The surface this binder covered was mostly the greasy face of a helix, lined with methionines, leucines and phenylalanines and bordered by a short strand. It belonged to a recombinase family protein from Enterobacterales, possibly just one domain of it.

Target sequence: MQYAYIRVSSSDQNTARQEEALLKAGFQPDKIYVEHASAKDTNRPELQKLLEQLRPGDTLLVHSIDRLCRNMMDMCAVTTRLREMGVTLIFLKEQLTFNAGTSNPMQELQLHMMSAFSQFERALLKERQAKCNTAMAIT

The starting design, an 88-residue helical minibinder: PSRFERVVEEFDRIAGRDPAAKREILRGLADNGTLRVLLIFMRDNLERLGGVMSRRDKRAKVRFLRLVIRYSENPEMRRRAREVLAMI

Computed backbone of the complex, before any changes:
């Protein structure tokens, strides 16, 4: 089955752009999950429901990385999980595909390249955490 | 070793000394969008952080960018790789 995950913020509730992008790319999702959450929200109940429904051979369609992932660490985690589940993930805007389920050298190399990015994102996250800890110490 | 050194090491392990294998691997990475995203993120990273990196990380990135320039059949990937290399 083809699933789509659409995320909109409280200030922009228009799903039509993301739905139109899916159709223009030639996809007709069998089910669409709509999340009302900001990019930074960790609480994603619709995403969790979707992940519970996915089965080997399914495809997950997302307009862009920022609709699904808060940072590169999230991206590495979700792509690894979906690959282990046998699910293909497609980001339309980036034209990026994570193919399901084969342990071939190409997919291992793809994962290593994503891990190189997650090292960068972890450095940024540590910088944010240090600022937070400093603010707490002052107060 | 740095994670980017591991990327280069894994590429070299798969491709060996075979130019055709190098082309095929880079074609696959271009087709699934990974190479494009990697090159965009490398550029954005250098712009945001001013190019600060270890000597080992710099060597690995330069080596990988030269592999893309030499062996990628995709003109956009070669152009992006040249742009990133010029920033290092």
């Amino acid at each position: 089955m083809q699933y789509a995950y659409i995320r909109v913020s409280s200030s922009d509730q228009n799903t039509a752009r993301q739905e139109e992008a899916l159709l223009k790319a030639g996809f007709q999702p069998d089910k669409i999950y709509v999340e009302h959450a900001s990019a930074k929200d960790t609480n994603r109940p619709e995403l969790q429901k979707l992940l519970e429904q996915l089965r080997p051979g399914d495809t997950l369609l997302v307009h862009s990385i920022d609709r699904l992932c808060r940072n590169m660490m999230d991206m590495c985690a979700v792509t690894t999980r979906l690959r282990e589940m046998g699910v293909t993930l497609i980001f339309l805007k980036e034209q990026l595909t994570f193919n399901a389920g084969t342990s071939n050298p190409m997919q291992e190399l793809q994962l290593h390249m994503m891990s190189a990015f997650s090292q960068f994102e972890r450095a940024l996250l540590k910088e944010r955490q240090a600022k937070c800890n400093t603010a707490m110490a002052i107060t | 070793p740095s994670r980017f050194e591991r990327v280069v090491e894994e590429f070299d392990r798969i491709a060996g000394r075979d130019p055709a294998a190098k082309r095929e691997i880079l074609r696959g990475l271009a087709d699934n969008g990974t190479l494009r995203v990697l090159l965009i993120f490398m550029r954005d990273n250098l712009e945001r952080l001013g190019g600060v990196m270890s000597r080992r990380d710099k060597r690995a990135k330069v080596r990988f960018l030269r592999l893309v320039i030499r062996y990628s059949e995709n003109p956009e990937m070669r152009r992006r790789a040249r742009e990133v290399l010029a920033m290092i």

Every structure and effect on binding here was computed, with nothing measured at the bench. Each candidate was built on the best design so far, the incumbent, and compared with it.

The first candidate was p.Ile14Met + p.Glu24Asp + p.Asn32Ile. Binder Ile14 had rested on target Pro105, Glu24 had no regular partner, and Asn32 shared a backbone hydrogen bond with target Thr97. The trio was predicted to diminish binding and was dropped. The backbone bond survived, Met14 added target Leu109 and Ile32 added Gln110, but binder Thr34 left target Met113. No single mutation could be blamed.

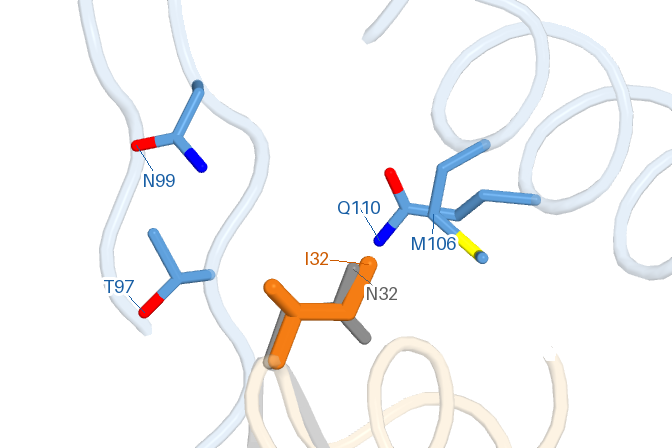
Binder p.Asn32Ile near target Thr97 and Gln110, with the old side chain gray, the new one orange and target residues blue. Throughout, dashed lines are the polar contacts of just the one model drawn; the description keeps to bonds found in a majority of the models.

In p.Phe4Met + p.Val37Phe + p.Glu47Arg, only Val37 had held a consistent contact, with target Leu96. Predicted binding hardly moved, so the starting design stayed. Met4 reached target Phe117, while Phe37 traded Leu96 for Glu94 and Met114, apparently an even exchange overall.

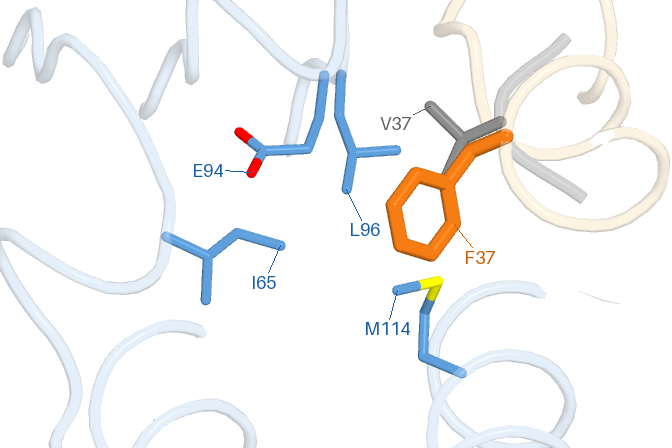
Binder p.Val37Phe among target Ile65, Glu94, Leu96 and Met114.

Next, p.Lys61Met altered a lysine in the binder's fourth helix that had no lasting target contact. It was predicted to boost binding greatly and became the incumbent. Met61 had no lasting contact either, although binder Phe4 now met target Ala116 and Phe120, and binder Glu10 switched from packing against target His112 to hydrogen bonding with it. Removing a charge near a hydrophobic interface may have helped, but direct contacts did not explain the gain.

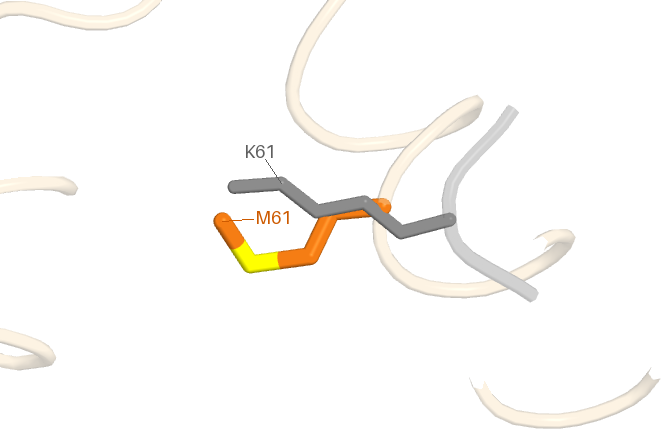
Binder p.Lys61Met, with no target residue close enough to draw.

The candidate p.Arg3Gln + p.Val7Ile + p.Arg36Met changed Arg3, which lay against target Gln119, Val7, which sat on His112 and Met113, and Arg36, which grazed Glu94. It was expected to hurt badly and was discarded. The binder could not be placed reliably, leaving the cause unknown.

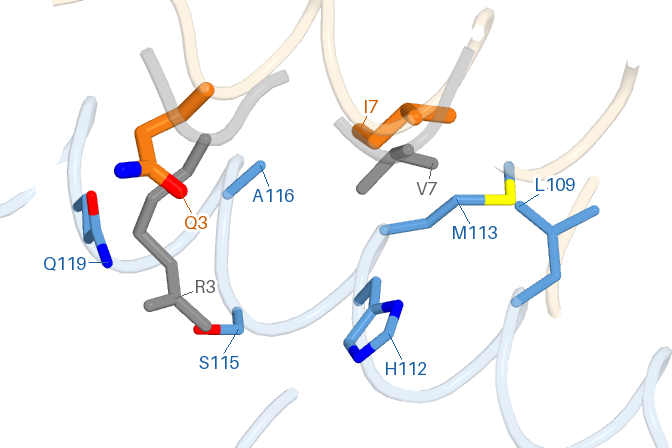
Binder p.Val7Ile and p.Arg3Gln near target His112, Met113 and Gln119.

With p.Ile25Tyr, a ring replaced a second-helix side chain that only brushed target Met106 and Leu109. Expected affinity was about the same, and the incumbent stood. Tyr25 settled against target Pro105 and Met106, suggesting that bulk was tolerated here without being rewarded.

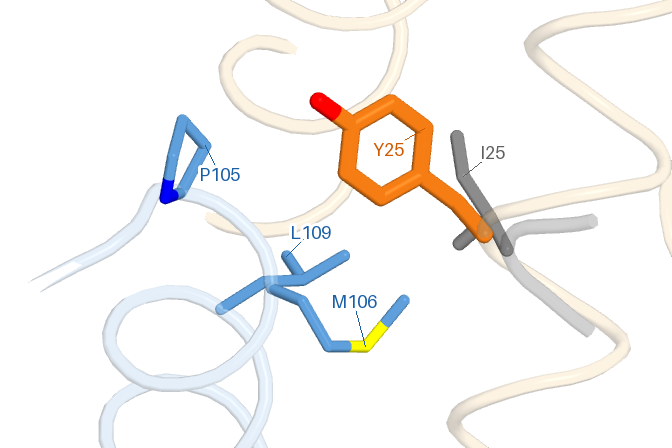
Binder p.Ile25Tyr beside target Pro105, Met106 and Leu109.

Then came p.Phe4Leu + p.Arg36Gln + p.Arg48Ile. Phe4 had touched target Ala116, Phe117 and Phe120, Arg36 had skimmed Glu94, and Arg48 had leaned on Leu124 near the like-charged Arg128. The set was expected to reduce affinity sharply and was rejected. Leu4 lost Ala116, Gln36 had no stable partner, and Ile48 kept Leu124, which binder Val52 released. Any relief of charge repulsion was apparently outweighed.

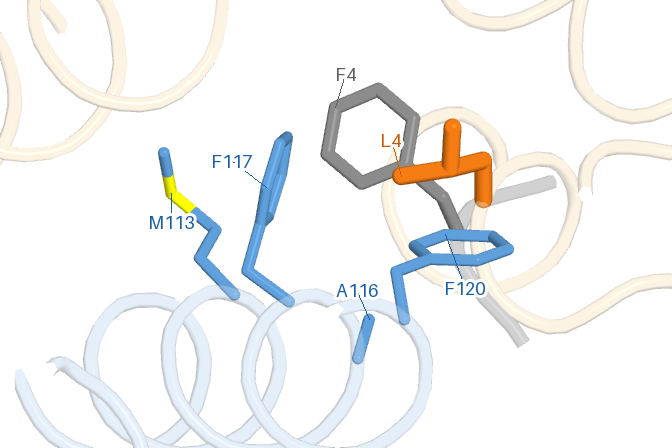
Binder p.Phe4Leu facing target Ala116, Phe117 and Phe120.

In p.Glu10Asn + p.Gly28Met + p.Gly33Met, the glutamate had contacted target Leu109 and hydrogen bonded to His112, while Gly28 lightly touched Met106 and Gly33 skirted Gln95 and Leu96. Binding was predicted to diminish steeply, and the candidate was dropped. No trustworthy arrangement of the complex emerged. Glycines often permit tight turns or close approaches, so the methionines may not have fitted.

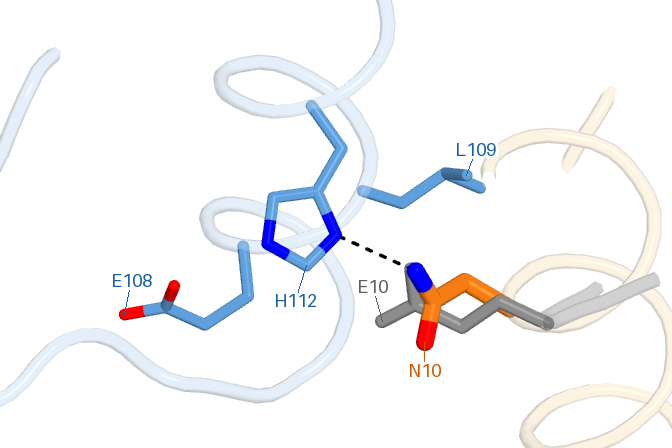
Binder p.Glu10Asn near target Glu108, Leu109 and His112.

The candidate p.Arg3Pro + p.Ile25Val + p.Leu38Ile revisited Arg3, on target Gln119, and Ile25, at the fringe of Met106 and Leu109, along with Leu38, nestled against Met113, Met114 and Phe117. It was expected to enhance affinity, and all three mutations were carried forward. Pro3 spread across target Ala116, Gln119 and Phe120, Val25 engaged Met106, and Ile38 kept the leucine's partners. Proline often suits the start of a helix and may have added useful nonpolar surface, though its contribution was not isolated.

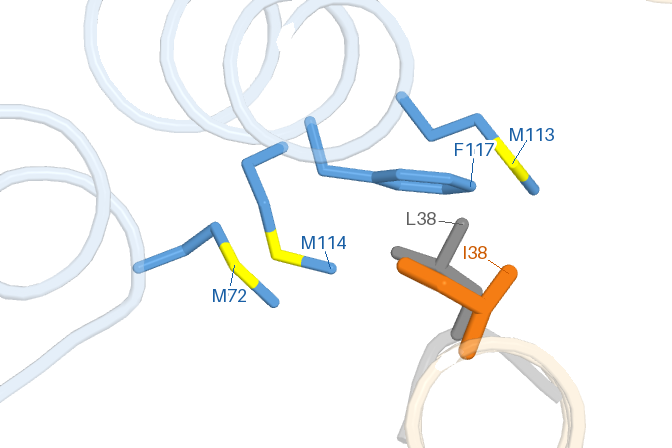
Binder p.Leu38Ile among target Met72, Met113, Met114 and Phe117.

Farther along the first helix, p.Glu10Pro replaced the glutamate that lay along target Leu109 and His112 and hydrogen bonded to the latter. This was expected to hurt severely and was not kept. Pro10 touched only His112, and binder Pro3 lost target Ala116 and Gln119. Proline lacks the backbone hydrogen needed mid-helix, so it probably distorted this segment.

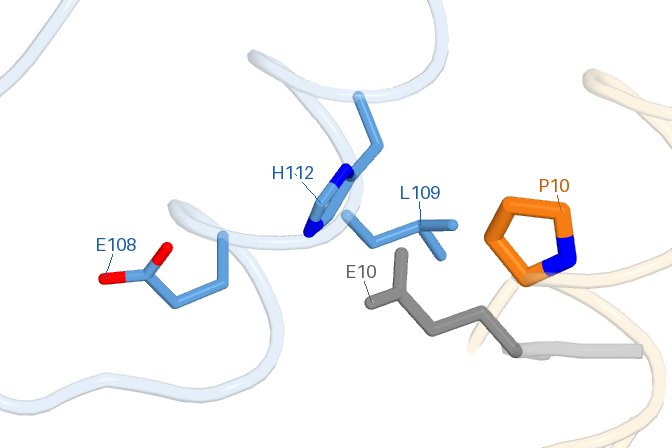
Binder p.Glu10Pro opposite target Glu108, Leu109 and His112.

On its own, p.Glu10Asn put a shorter, neutral side chain at that same contact with target Leu109 and His112. It was predicted to diminish binding, so glutamate stayed. Asn10 preserved the hydrogen bond but lost the packing, which suggested that reaching across this surface mattered.

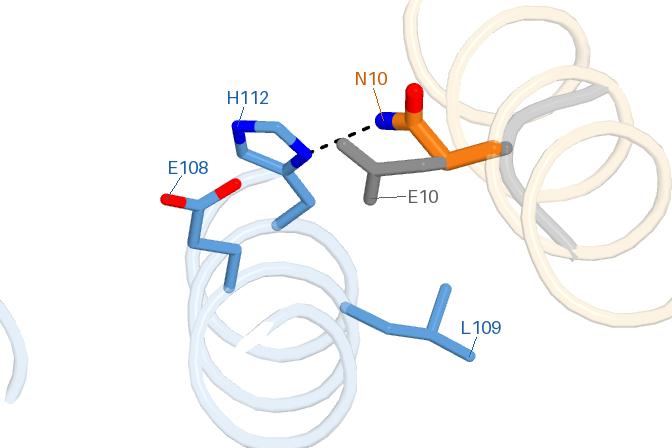
The single binder mutation p.Glu10Asn with target Glu108, Leu109 and His112.

In the third helix, p.Thr34Ser trimmed a methyl group from a residue that both pressed against target Gln110 and hydrogen bonded to it. The mutation was expected to reduce affinity and was set aside. Ser34 retained only the hydrogen bond, so the methyl had probably supplied worthwhile packing.

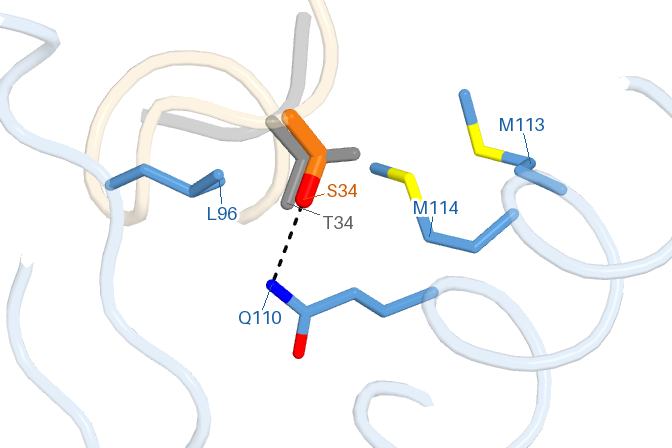
Binder p.Thr34Ser near target Leu96, Gln110, Met113 and Met114.

The mutation p.Phe41Tyr added a hydroxyl to a ring lodged against target Met72 and Phe117. It was predicted to boost binding and joined the incumbent. Tyr41 held those contacts and formed a hydrogen bond to target Glu121, likely helping because it gained a polar partner without giving up hydrophobic ones.

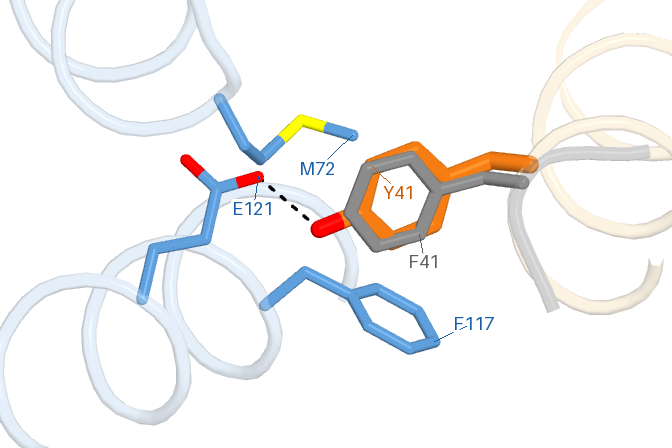
Binder p.Phe41Tyr with target Met72, Phe117 and Glu121.

Next, p.Leu29Gln placed an amide where leucine had covered target Met106, Leu109 and Met113. Predicted binding was essentially unchanged, and leucine remained. Gln29 kept the same neighbors and hydrogen bonded to the Met106 backbone, perhaps just repaying the cost of burying a polar group.

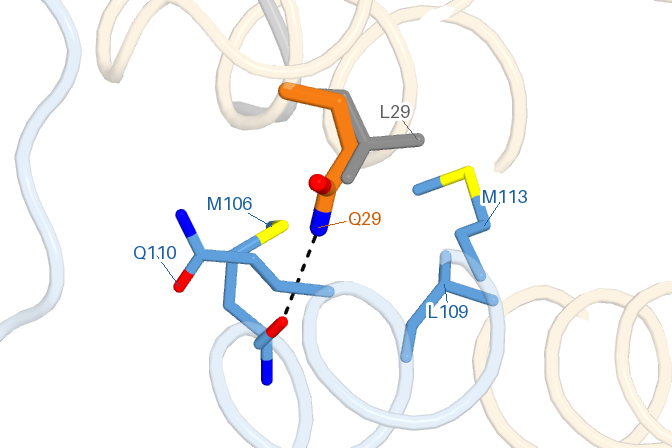
Binder p.Leu29Gln beside target Met106, Leu109 and Met113.

With p.Tyr41Trp, a larger ring replaced the tyrosine that linked target Met72, Phe117 and Glu121. It was expected to hurt, and tyrosine stayed. Trp41 still touched those residues but made no hydrogen bond to Glu121, and binder Arg48 lost its salt bridge to that glutamate. Depriving the carboxylate of these partners was the likely cost.

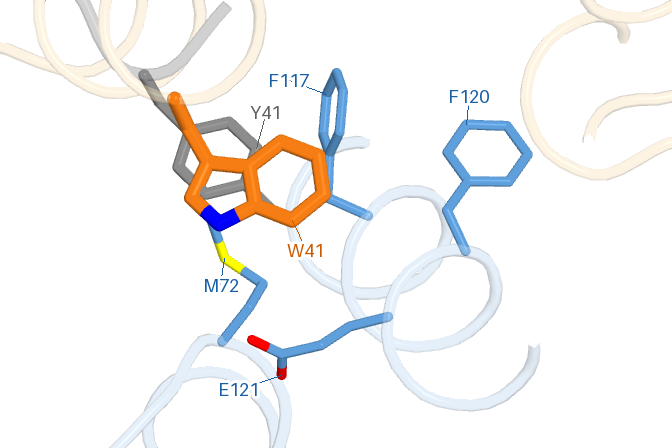
Binder p.Tyr41Trp among target Met72, Phe117, Phe120 and Glu121.

The candidate p.Thr34Ser + p.Tyr41Ile + p.Leu49Trp altered Thr34, on target Gln110, Tyr41, on Met72, Phe117 and Glu121, and Leu49, on Phe120 and Glu121. It was predicted to diminish binding greatly and was rejected. Ser34 again lost its packing, Ile41 reached only Phe117, and Trp49 shifted to target Leu124 and Arg128. Several losses plausibly added up.

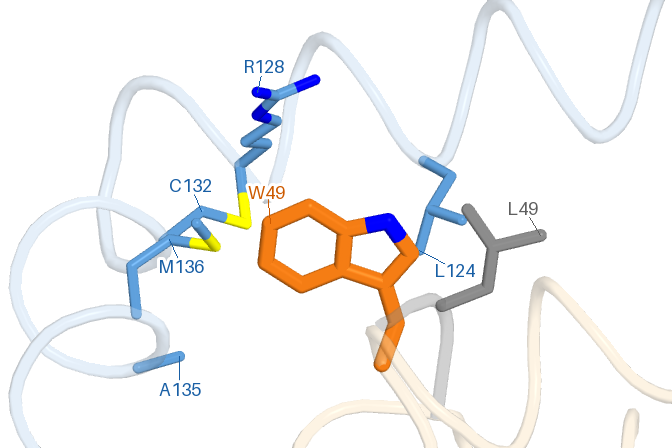
Binder p.Leu49Trp near target Leu124 and Arg128, with the old binder laid onto the new pose.

In p.Pro3Glu + p.Ile38Phe + p.Val52Ala, Pro3 had contacted target Ala116, Gln119 and Phe120, Ile38 had met Met113, Met114 and Phe117, and Val52 had covered Phe120, Ala123 and Leu124. The combination was expected to reduce affinity heavily and was discarded. Glu3 lost Phe120, Phe38 lost Met114, and Ala52 kept only Ala123, pointing to a poorer hydrophobic fit overall.

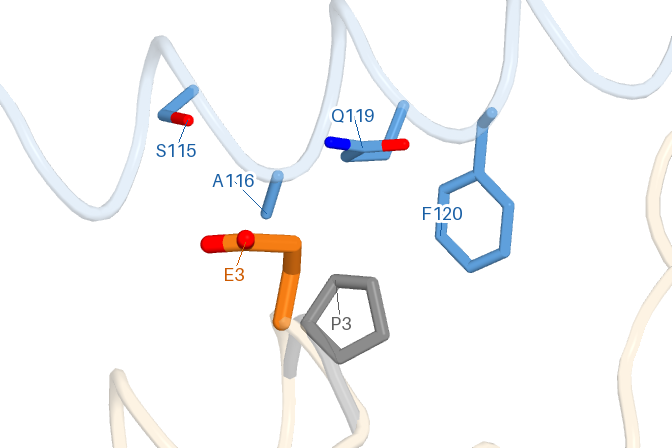
Binder p.Pro3Glu facing target Ala116, Gln119 and Phe120.

The mutation p.Glu10Phe put an aromatic ring where glutamate rested on target Leu109 and His112. Expected affinity stayed level, and the incumbent held. Phe10 kept those partners and added target Pro105 and Glu108, while binder Ile14 and Val25 lost contacts with Leu109 and Met106, respectively. The charge appeared dispensable as long as the packing survived.

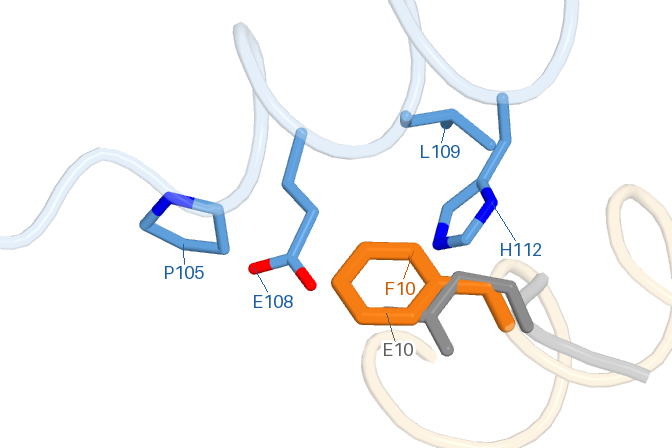
Binder p.Glu10Phe with target Pro105, Glu108, Leu109 and His112.

The best design overall therefore carried p.Arg3Pro + p.Ile25Val + p.Leu38Ile + p.Phe41Tyr + p.Lys61Met. It was predicted to bind far better than the start, through a confidently modelled interface in which Met61 now touched target Phe117.

Final sequence: PSPFERVVEEFDRIAGRDPAAKREVLRGLADNGTLRVILIYMRDNLERLGGVMSRRDKRAMVRFLRLVIRYSENPEMRRRAREVLAMI

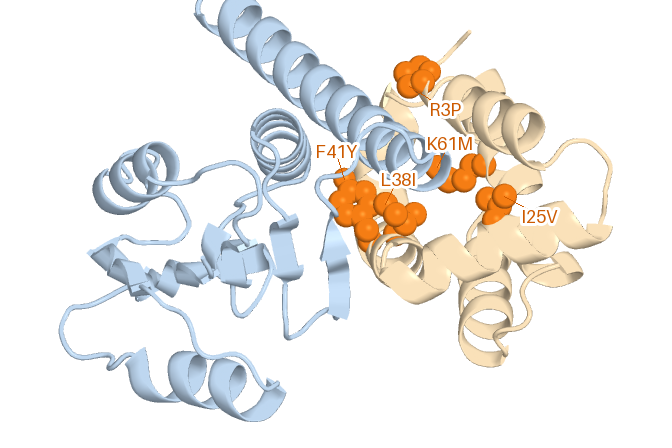
The final complex, target pale blue and binder pale orange, with side chains that differ from the start as orange spheres.

The predictions favored continuous nonpolar cover along the target helix from Pro105 to Leu124. Binder Val7, Leu29, Ile38 and Phe64 surrounded target Met113, binder Phe4, Ile38 and Tyr41 met Phe117, and binder Pro3, Leu49 and Val52 covered Phe120. Methionine was strongly preferred to lysine at binder position 61. Polar groups did best alongside packing: tyrosine at 41 for target Glu121, and threonine at 34 for target Gln110. Position 10 needed enough side chain to lie on target Leu109 and His112, as glutamate and phenylalanine did.

The predictions argued against proline in the middle of the first helix, against shortened side chains that saved a hydrogen bond but lost packing, and against tryptophan at 41. Extra bulk at 25 or an extra hydrogen bond at 29 brought no expected gain.